Designing a minibinder against a Streptomyces aspartyl/asparaginyl beta-hydroxylase domain-containing protein

Target sequence, possibly a single domain of the protein: MVTTLPTAATAAQTGPRRAEVLNQVARLADLEESAVERMRAEALGAPTRGVVAYGEYQSGGWWTTSLLNHSGDPHDVVIGDGRPRPTSLLEEMPATARFLDSLGLDFMYVRLARLEPHSYLWEHRDYADLWETDRHRLHIPLVTNPSAVLVTAGARVHMAAGALWRLTPSQAHGVCNTTGPDRLHLIADVYADDAYQAWPPARTCTTGTRRTCRR

Starting binder, 70 residues in three helices: MTFEEKIKRFKELVKEYPKDPDLADEFIDIQMEINRDLYDELEKQGYYENDPEAGEEIARKWVKEFLESL

Structure prediction before any mutation:
């Protein structure tokens, strides 16, 4: 017989606490306006919106198509290990491909994500096994508006275009596009390796403390 | 507000906020409050100390069922 919860009586109270002391969201770098404009144009010209994924906590209206993944299929939204392949969609997006190459990061998975007006993803944690010791999630907003709001750690954040942002997906986070228009982000999962630790180049981080990388 | 009152208010807001941008802030605030109450309860039960993956699966199931009820 199964109770409604694996009850407090069956939950062991003895394991070590898992604590994570990472910033929930940070603005890591400013991007050249012309680079963002070219990527935006390519992304808006994409022939497919992709697939609806992550149905457990969305209202509808979140669409994903992949640029770099394990299979090379733009409709494969599974995050795989190893060196990713460009999808046929990225082959149609040469400015975006050149921009990604220019970052000098080791990508795990890169996708375009579109969030329709009045659509939301309820606050959730991406699996506990996505510890930031192994990987980080970056956002590049290509099309956005002030009503597109990330919620995390009890705070509201608008990830403005013209910047590269980091989100900590192991912490509870959600997003809402309350009034629109569509929000379109390039989202990249990168390996937490030496390339990431040096990125963005130290000159940005030395002039911009964590205080200047917020919001 | 009680948890039940927050749920009732969110159900009203989900229907109304697309029609009235002035409701958008309250819609986000109520969602954040409901979510905090859910995670606080799971934390009190020890899930995030002992088995955070099980806690997150319970939260996902709750959210899925809640959204389907809207």
């Amino acid at each position: 017989m199964v109770t409604t919860l694996p009850t407090a009586a069956t939950a062991a109270q003895t394991g070590p606490r898992r604590a994570e002391v990472l910033n929930q969201v940070a603005r890591l770098a400013d991007l050249e306006e012309s680079a963002v404009e070219r990527m935006r144009a390519e992304a808006l010209g994409a022939p497919t919106r992709g697939v609806v994924a992550y149905g457990e906590y969305q209202s509808g209206g979140w669409w994903t198509t992949s640029l770099l993944n394990h299979s090379g299929d733009p409709h494969d939204v599974v995050i795989g290990d190893g060196r990713p392949r460009p999808t046929s969609l990225l082959e149609e997006m040469p400015a975006t491909a050149r921009f990604l190459d220019s970052l000098g990061l080791d990508f795990m998975y890169v996708r375009l994500a579109r969030l329709e007006p009045h659509s939301y993803l309820w606050e959730h944690r991406d699996y506990a096994d996505l510890w930031e010791t192994d990987r980080h999630r970056l956002h590049i907003p290509l099309v956005t508006n002030p009503s597109a709001v990330l919620v995390t750690a009890g705070a509201r954040v608008h990830m403005a275009a013209g910047a590269l942002w980091r989100l900590t997906p192991s912490q509870a986070h959600g997003v809402c596009n309350t009034t629109g228009p569509d929000r379109l982000h390039l989202i990249a999962d990168v390996y937490a390796d030496d390339a990431y630790q040096a990125w963005p180049p130290a000159r940005t981080c030395t002039t911009g403390t964590r205080r200047t990388c917020r919001r | 507000m009680t948890f039940e009152e927050k749920i009732k208010r969110f159900k009203e807001l989900v229907k109304e906020y697309p029609k009235d941008p002035d409701l958008a802030d309250e819609f986000i605030d109520i969602q954040m409050e409901i979510n905090r109450d859910l995670y606080d309860e799971l934390e009190k039960q020890g899930y995030y100390e002992n088995d955070p993956e099980a806690g997150e699966e319970i939260a996902r199931k709750w959210v899925k069922e809640f959204l389907e009820s809207l």

The site centred on the target's aromatic residues Tyr57, Tyr120 and Trp122. Binder helices 1 and 2 also covered a patch including target His118, Val149, Arg156 and Thr178, while helix 3 ran beside a highly charged target loop, from Glu123 to Asp129. All structures, and every gain, loss or retention of binding, were computed rather than measured. Each design was made by editing the template, meaning the best binder so far, and was compared with it.

The first design put aspartate in place of Ile28 and valine in place of Trp62. Predicted affinity fell sharply. On helix 2, Ile28 had rested against target Val149, Arg156 and Thr178, whereas Trp62 on helix 3 had only grazed target Trp122. The variant could not be placed reliably. Forcing a charge into a partly nonpolar patch was a plausible cause, though losing the tryptophan may also have mattered.

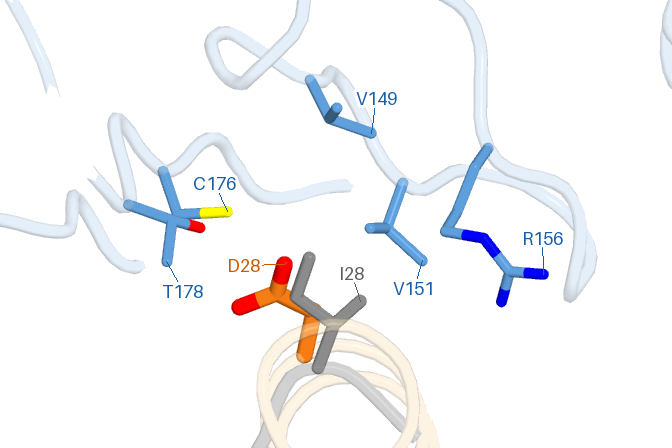
Aspartate in place of binder Ile28 near target Val149, Arg156 and Thr178, with the old side chain gray, the new one orange and target residues blue. These views use one predicted model apiece and draw its polar contacts as dashes; the text counts only contacts that most of the models share.

With glutamine in place of Glu33 and lysine in place of Ala59, the modelled interaction got stronger. Position 33 on helix 2 had no lasting contact either way, but Lys59 reached from helix 3 to hydrogen-bond with the backbone of target Glu123, which alanine's methyl group could never do. The binder shifted, and its Asn35 lost a hydrogen bond to that same residue. The lysine seemed the likelier contributor, but the edits were not separated, and both entered the template.

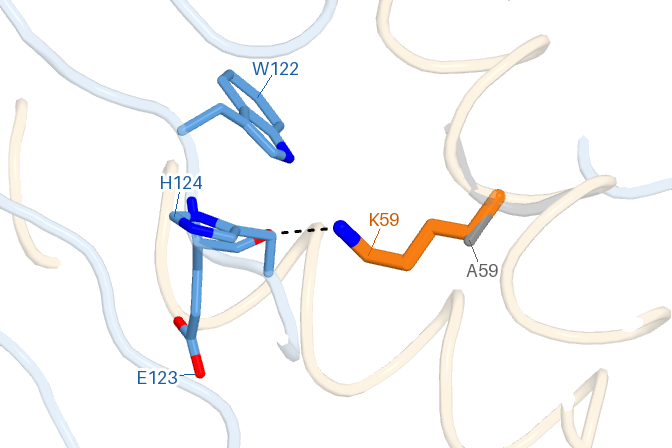
Lysine in place of binder Ala59 beside target Trp122, Glu123 and His124, with the old binder laid onto the new pose.

Valine in place of Ile7, together with glutamate in place of Asp37, left predicted affinity about the same. Neither position, on helices 1 and 2 respectively, engaged the target before or after. Binder Asn35 regained its bond to target Glu123 without evident benefit, and the template was kept.

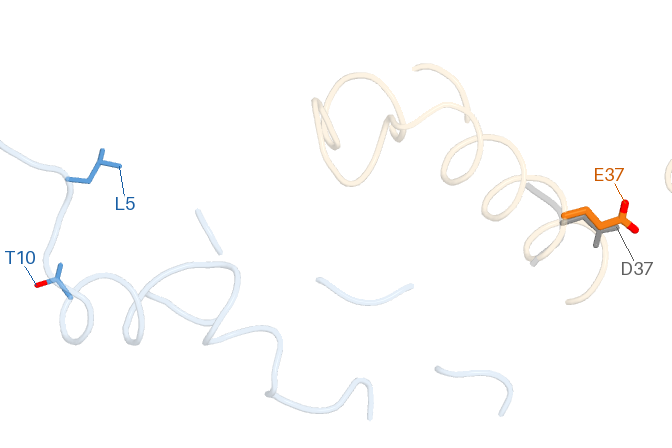
Glutamate in place of binder Asp37, with target Leu5 and Thr10.

Arginine in place of Lys44 made no real difference to the modelled interaction and was not adopted. The binder moved, but this helix 2 position kept its positive charge and still had no settled partner on the target.

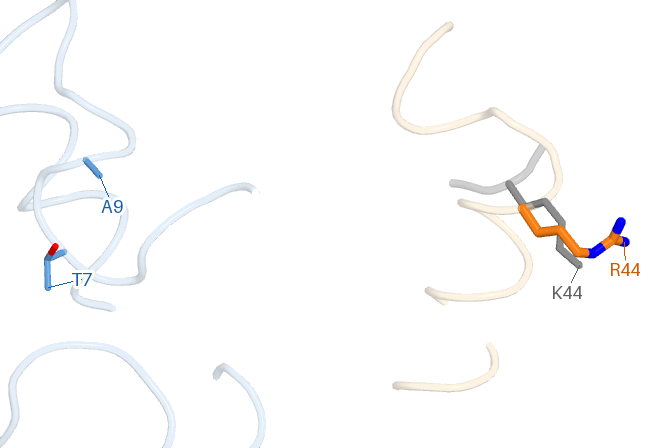
Arginine in place of binder Lys44, with target Thr7 and Ala9.

The next design had alanine in place of Arg36 and lysine in place of Arg60. Predicted affinity held level, so the template stood. Position 36 on helix 2 made no consistent contact in either form. On helix 3, Lys60 still lay against target Glu56 and Tyr57 but gave up the arginine's packing and hydrogen bond with target Tyr127, suggesting that these were dispensable here.

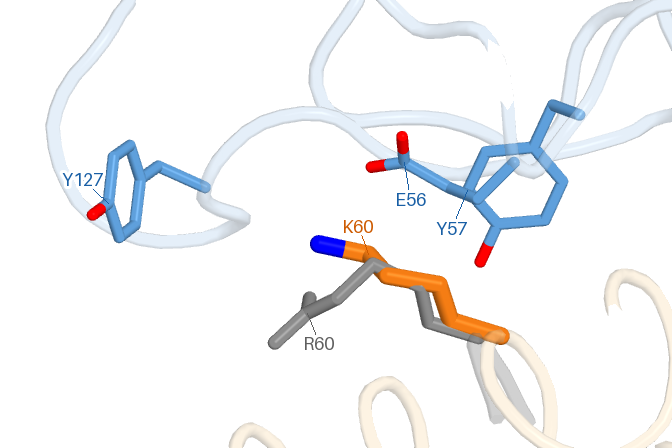
Lysine in place of binder Arg60, with target Glu56, Tyr57 and Tyr127.

Isoleucine in place of Phe10 and glutamate in place of Ile28 weakened the modelled interaction and were discarded. On helix 1, Ile10 kept the phenylalanine's contact with target Trp122 but no longer reached Tyr120. Glu28 formed a salt bridge with target Arg156 and traded target Val149 and Thr178 for Val151 and Cys176. New polar contacts also appeared at binder Gln31, Asn35 and Arg60. These apparently could not repay the lost hydrophobic packing or the cost of stripping water from a carboxylate.

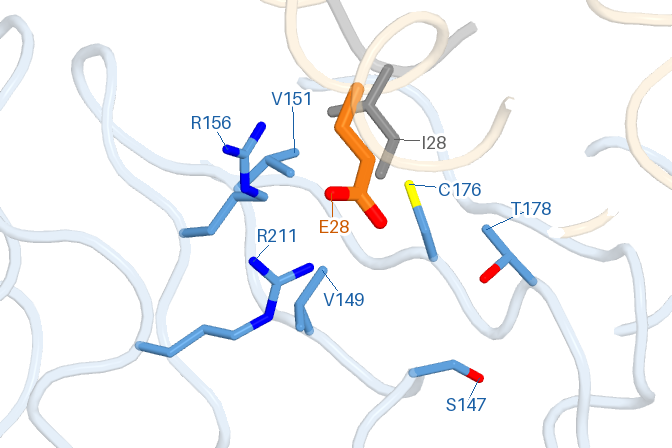
Glutamate in place of binder Ile28, among target Val149, Val151, Arg156, Cys176 and Thr178.

With leucine in place of Asp25 and alanine in place of Glu41, both on helix 2, predicted affinity was essentially unchanged. Leu25 still touched target Arg156 but could not keep the aspartate's salt bridge, and position 41 stayed out of contact. As the binder shifted, its Tyr48 and Leu67 lost some packing while its Arg60 paired with target Glu56, so losses and gains may have cancelled. Neither edit was retained.

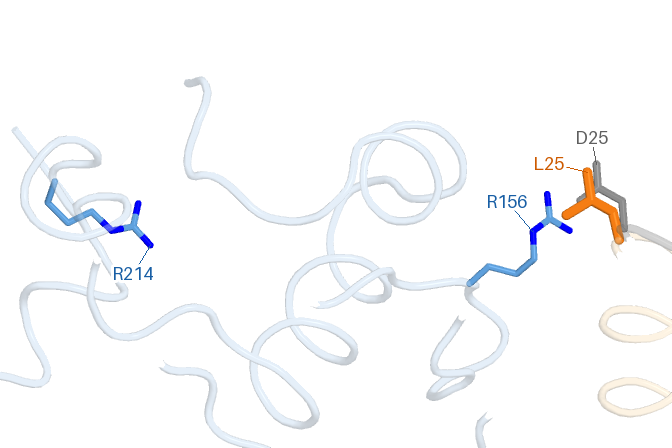
Leucine in place of binder Asp25, with target Arg156 and Arg214.

Threonine in place of Lys44 came with tryptophan in place of Val63, and the modelled interaction got much weaker. Position 44 remained unengaged. Val63 on helix 3 had fitted against target Tyr57 and Trp122, but the tryptophan touched only Trp122. Binder Phe10 came away from target Tyr120 and Trp122, and binder Gln31 also lost Trp122. The bulky indole probably wedged the surfaces apart where a compact side chain had let them close. The template stayed.

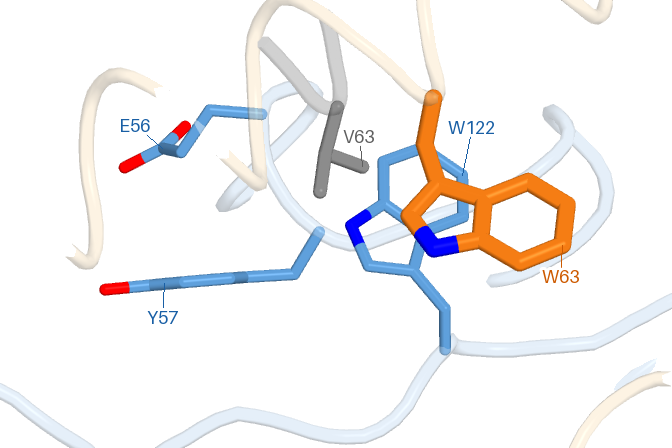
Tryptophan in place of binder Val63, with target Glu56, Tyr57 and Trp122.

Leucine in place of Phe10 and glutamate in place of Asp25 gave about the same predicted affinity and were not kept. Leu10 held target Trp122 but lost Tyr120, and Glu25 kept a backbone hydrogen bond with target Arg156 without the salt bridge. In the shifted complex, binder Met32 met target Arg156 and binder Arg60 paired with target Glu56. A ring at position 10 thus seemed optional, which cast more suspicion on Glu28 in the earlier pairing.

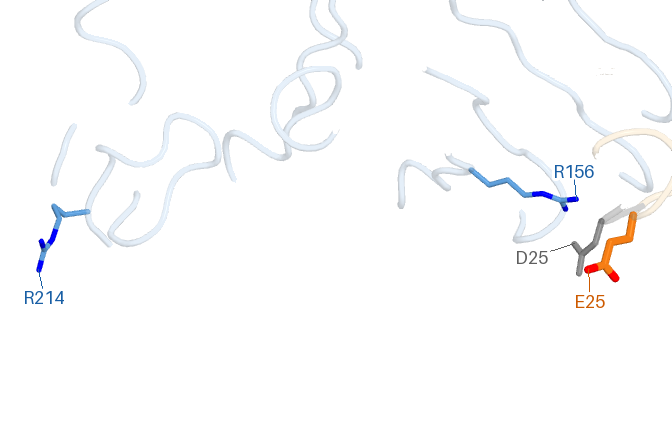
Glutamate in place of binder Asp25, with target Arg156 and Arg214.

Alanine in place of Asp29 left the modelled interaction much as it was, and the template unchanged. This helix 2 edit removed a salt bridge to target Arg156, which also exchanged packing with binder Asp25 for Met32. Surface salt bridges often yield little because water solvates the separated charges so well, and that may have applied here.

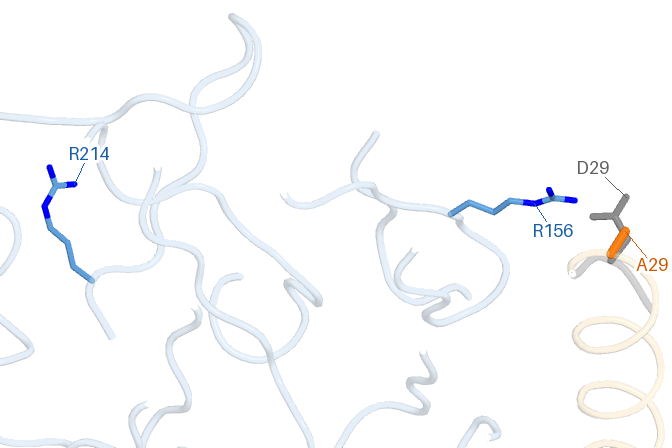
Alanine in place of binder Asp29, with target Arg156 and Arg214.

With tyrosine in place of Lys11 on helix 1, predicted affinity scarcely moved. The lysine had lacked a regular partner, whereas the tyrosine touched target Met1 and hydrogen-bonded to the backbone of target Val2. The repositioned binder made further contacts along that N-terminal stretch. Chain ends are often mobile, which might explain why these added nothing, and the edit was dropped.

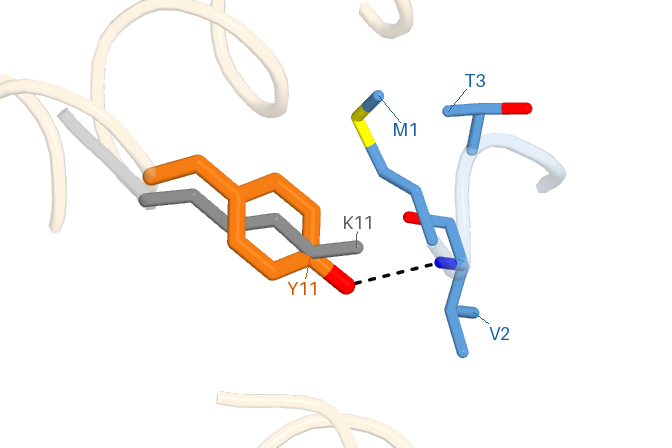
Tyrosine in place of binder Lys11, with target Met1, Val2 and Thr3.

Aspartate in place of Glu53 raised predicted affinity. The glutamate on helix 3 had no stable contact in the template, and in the starting complex it had sat near the like-charged target Asp129. The aspartate nestled against target Tyr127 and hydrogen-bonded to the backbone of Ala128. Binder Pro52 also met target Trp131, and binder Glu56 met target His124 and Tyr127. Since the charge was unchanged, the shorter reach probably let the helix seat better against the loop. This design became the template.

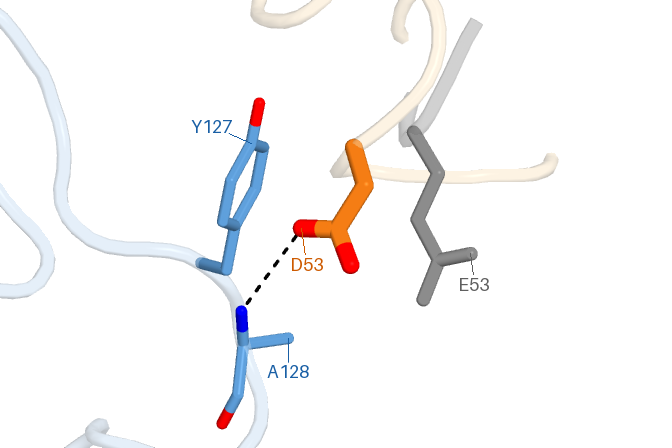
Aspartate in place of binder Glu53, with target Tyr127 and Ala128.

Next came tyrosine in place of Met32 and glutamate in place of Leu38, both on helix 2, and the modelled interaction got stronger. Met32 had touched target Val151 and Gly154. The tyrosine kept Gly154, reached target Cys213 and hydrogen-bonded to target Arg215. Glu38 formed a hydrogen bond with target Trp122, which leucine had merely brushed. Binder Asp25 and Asp29 also engaged target Arg211 and Arg214, respectively, although some contacts elsewhere were lost. The gain could have come from holding the target's C-terminal tail, from the Trp122 bond, or from both. Both edits were carried forward.

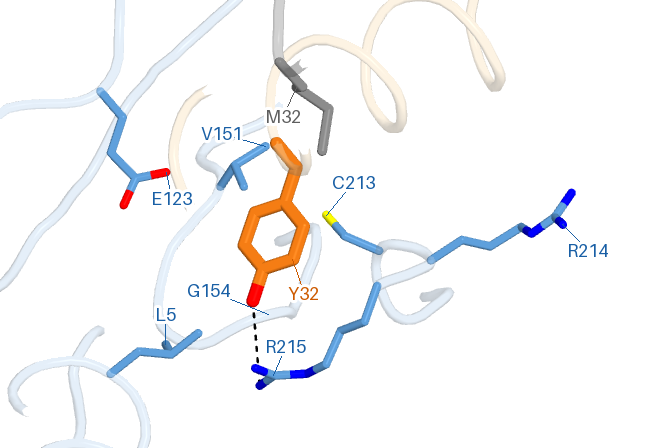
Tyrosine in place of binder Met32, with target Val151, Gly154, Cys213, Arg214 and Arg215.

Phenylalanine in place of Tyr32 and glutamate in place of Asp40 lowered predicted affinity and were set aside. Phe32 lay against target Glu123, Val151 and Gly154, having left the tail, and binder Asp25 and Asp29 lost their tail contacts too. Because position 40 on helix 2 was unengaged in both designs, the missing tyrosine hydroxyl was the likelier cause.

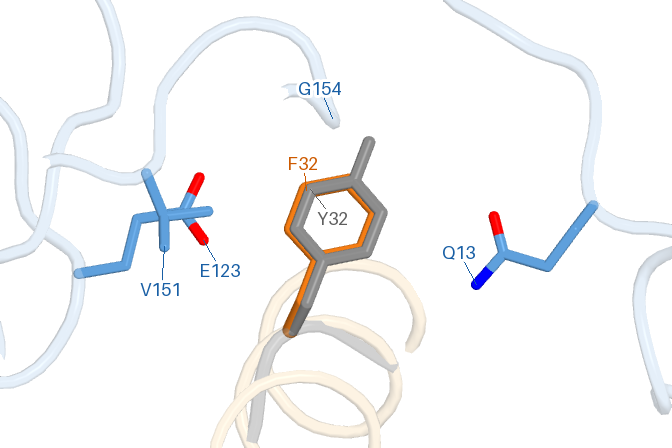
Phenylalanine in place of binder Tyr32 near target Glu123, Val151 and Gly154, with the old binder laid onto the new pose.

With lysine in place of Arg36 and methionine in place of the binder's Glu56, predicted affinity fell steeply. In this template Arg36 had a salt bridge to target Glu123, which lysine did not maintain. Binder Glu56 on helix 3 had lain along target His124, Arg125 and Tyr127, hydrogen-bonding to the Arg125 backbone. Methionine, a poor hydrogen-bond partner, settled instead against target Asp126, Tyr127 and Ala128. The binder shifted and lost contacts with the tail. Either polar anchor may have mattered, and neither edit was kept.

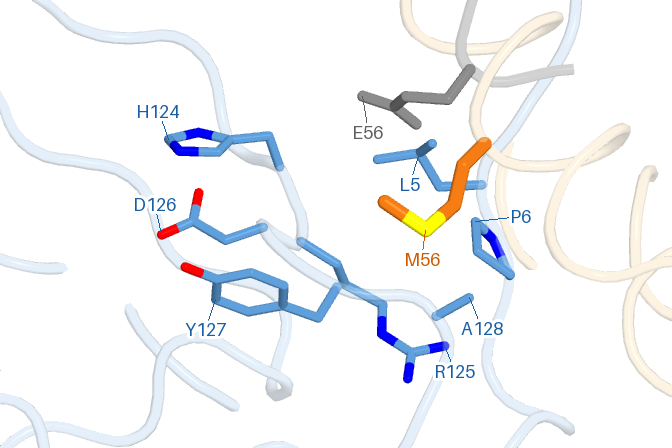
Methionine in place of binder Glu56, beside the target loop from His124 to Ala128.

Asparagine in place of Tyr17 made the modelled interaction far weaker. On helix 1, the tyrosine had packed against target His118 and Thr178 and hydrogen-bonded to the His118 backbone. No trustworthy arrangement emerged for the variant, so its contacts were unknown. Asparagine was presumably too small to supply both the ring's surface and its reach, and the template kept Tyr17.

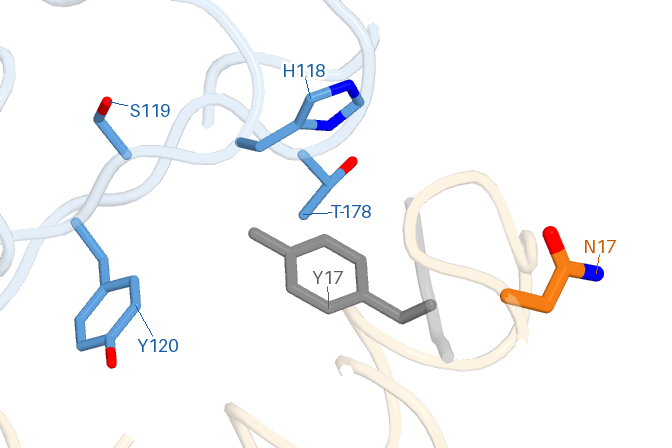
Asparagine in place of binder Tyr17 near target His118, Ser119, Tyr120 and Thr178, with the variant laid onto the earlier design's pose.

Methionine in place of Tyr39 was paired with aspartate in place of the binder's Glu56, and predicted affinity fell. Tyr39 on helix 2 had covered target Glu123, Arg125 and Ala172, whereas methionine found no steady hold. Asp56 made a salt bridge with target Arg125 but lost the glutamate's packing and backbone bond. The binder moved, and its Glu38 and Asp53 lost their hydrogen bonds. Charge pairing seemingly could not replace a close fit to the loop, and the template stood.

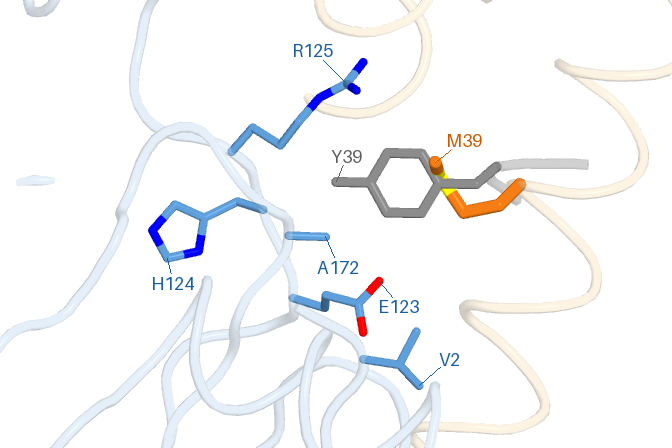
Methionine in place of binder Tyr39, with target Glu123, His124, Arg125 and Ala172.

Methionine in place of Tyr32 and glutamate in place of Asp53 restored two starting residues, and the modelled interaction got weaker. Met32 left the tail for target Val151, Gly154, Ala155 and Arg156, and binder Asp25 and Asp29 lost their bonds to the tail as the binder shifted. Glu53 hardly reached target Tyr127 and lost the bond to Ala128. Each reversal may have contributed, and neither was adopted.

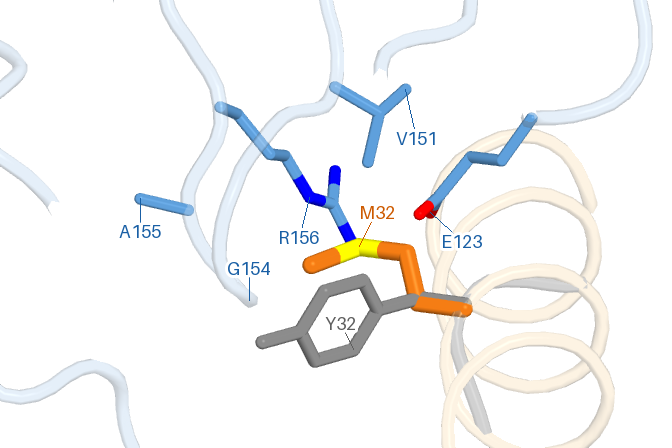
Methionine in place of binder Tyr32 near target Val151, Gly154, Ala155 and Arg156, with the old binder laid onto the new pose.

The best design overall therefore carried Gln33, Lys59, Asp53, Tyr32 and Glu38. Its predicted affinity was far above that of the starting binder, and its interface was modelled with confidence.

Final binder sequence: MTFEEKIKRFKELVKEYPKDPDLADEFIDIQYQINRDEYDELEKQGYYENDPDAGEEIKRKWVKEFLESL

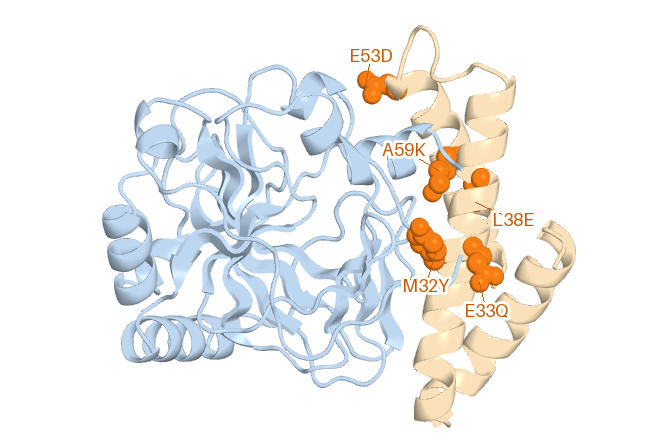
The whole final complex, with the target pale blue, the binder pale orange and the side chains that differ from the start as orange spheres.

Against this target, the predictions favored a closely fitted hydrophobic centre. That meant binder Tyr17 against target His118 and Thr178 and, judging from paired edits, a nonpolar residue at binder position 28 and a compact one at 63. Binder position 10 accepted phenylalanine or leucine against target Trp122.

Around that centre, they favored polar side chains of a length to reach the target loop's backbone: most clearly binder Asp53, and probably binder Glu56 and Lys59, with Arg36 and Tyr39 as possible supports. They also favored binder Tyr32 toward the target's C-terminal tail, together with binder Glu38 beside target Trp122.

The predictions argued against asparagine at binder position 17 and, less directly, against an acid at 28, great bulk at 63, losing the hydroxyl at 32 or replacing the glutamate at 56. Individual salt bridges to target Arg156, added contacts with the target's N-terminus and conservative edits outside the interface made little predicted difference.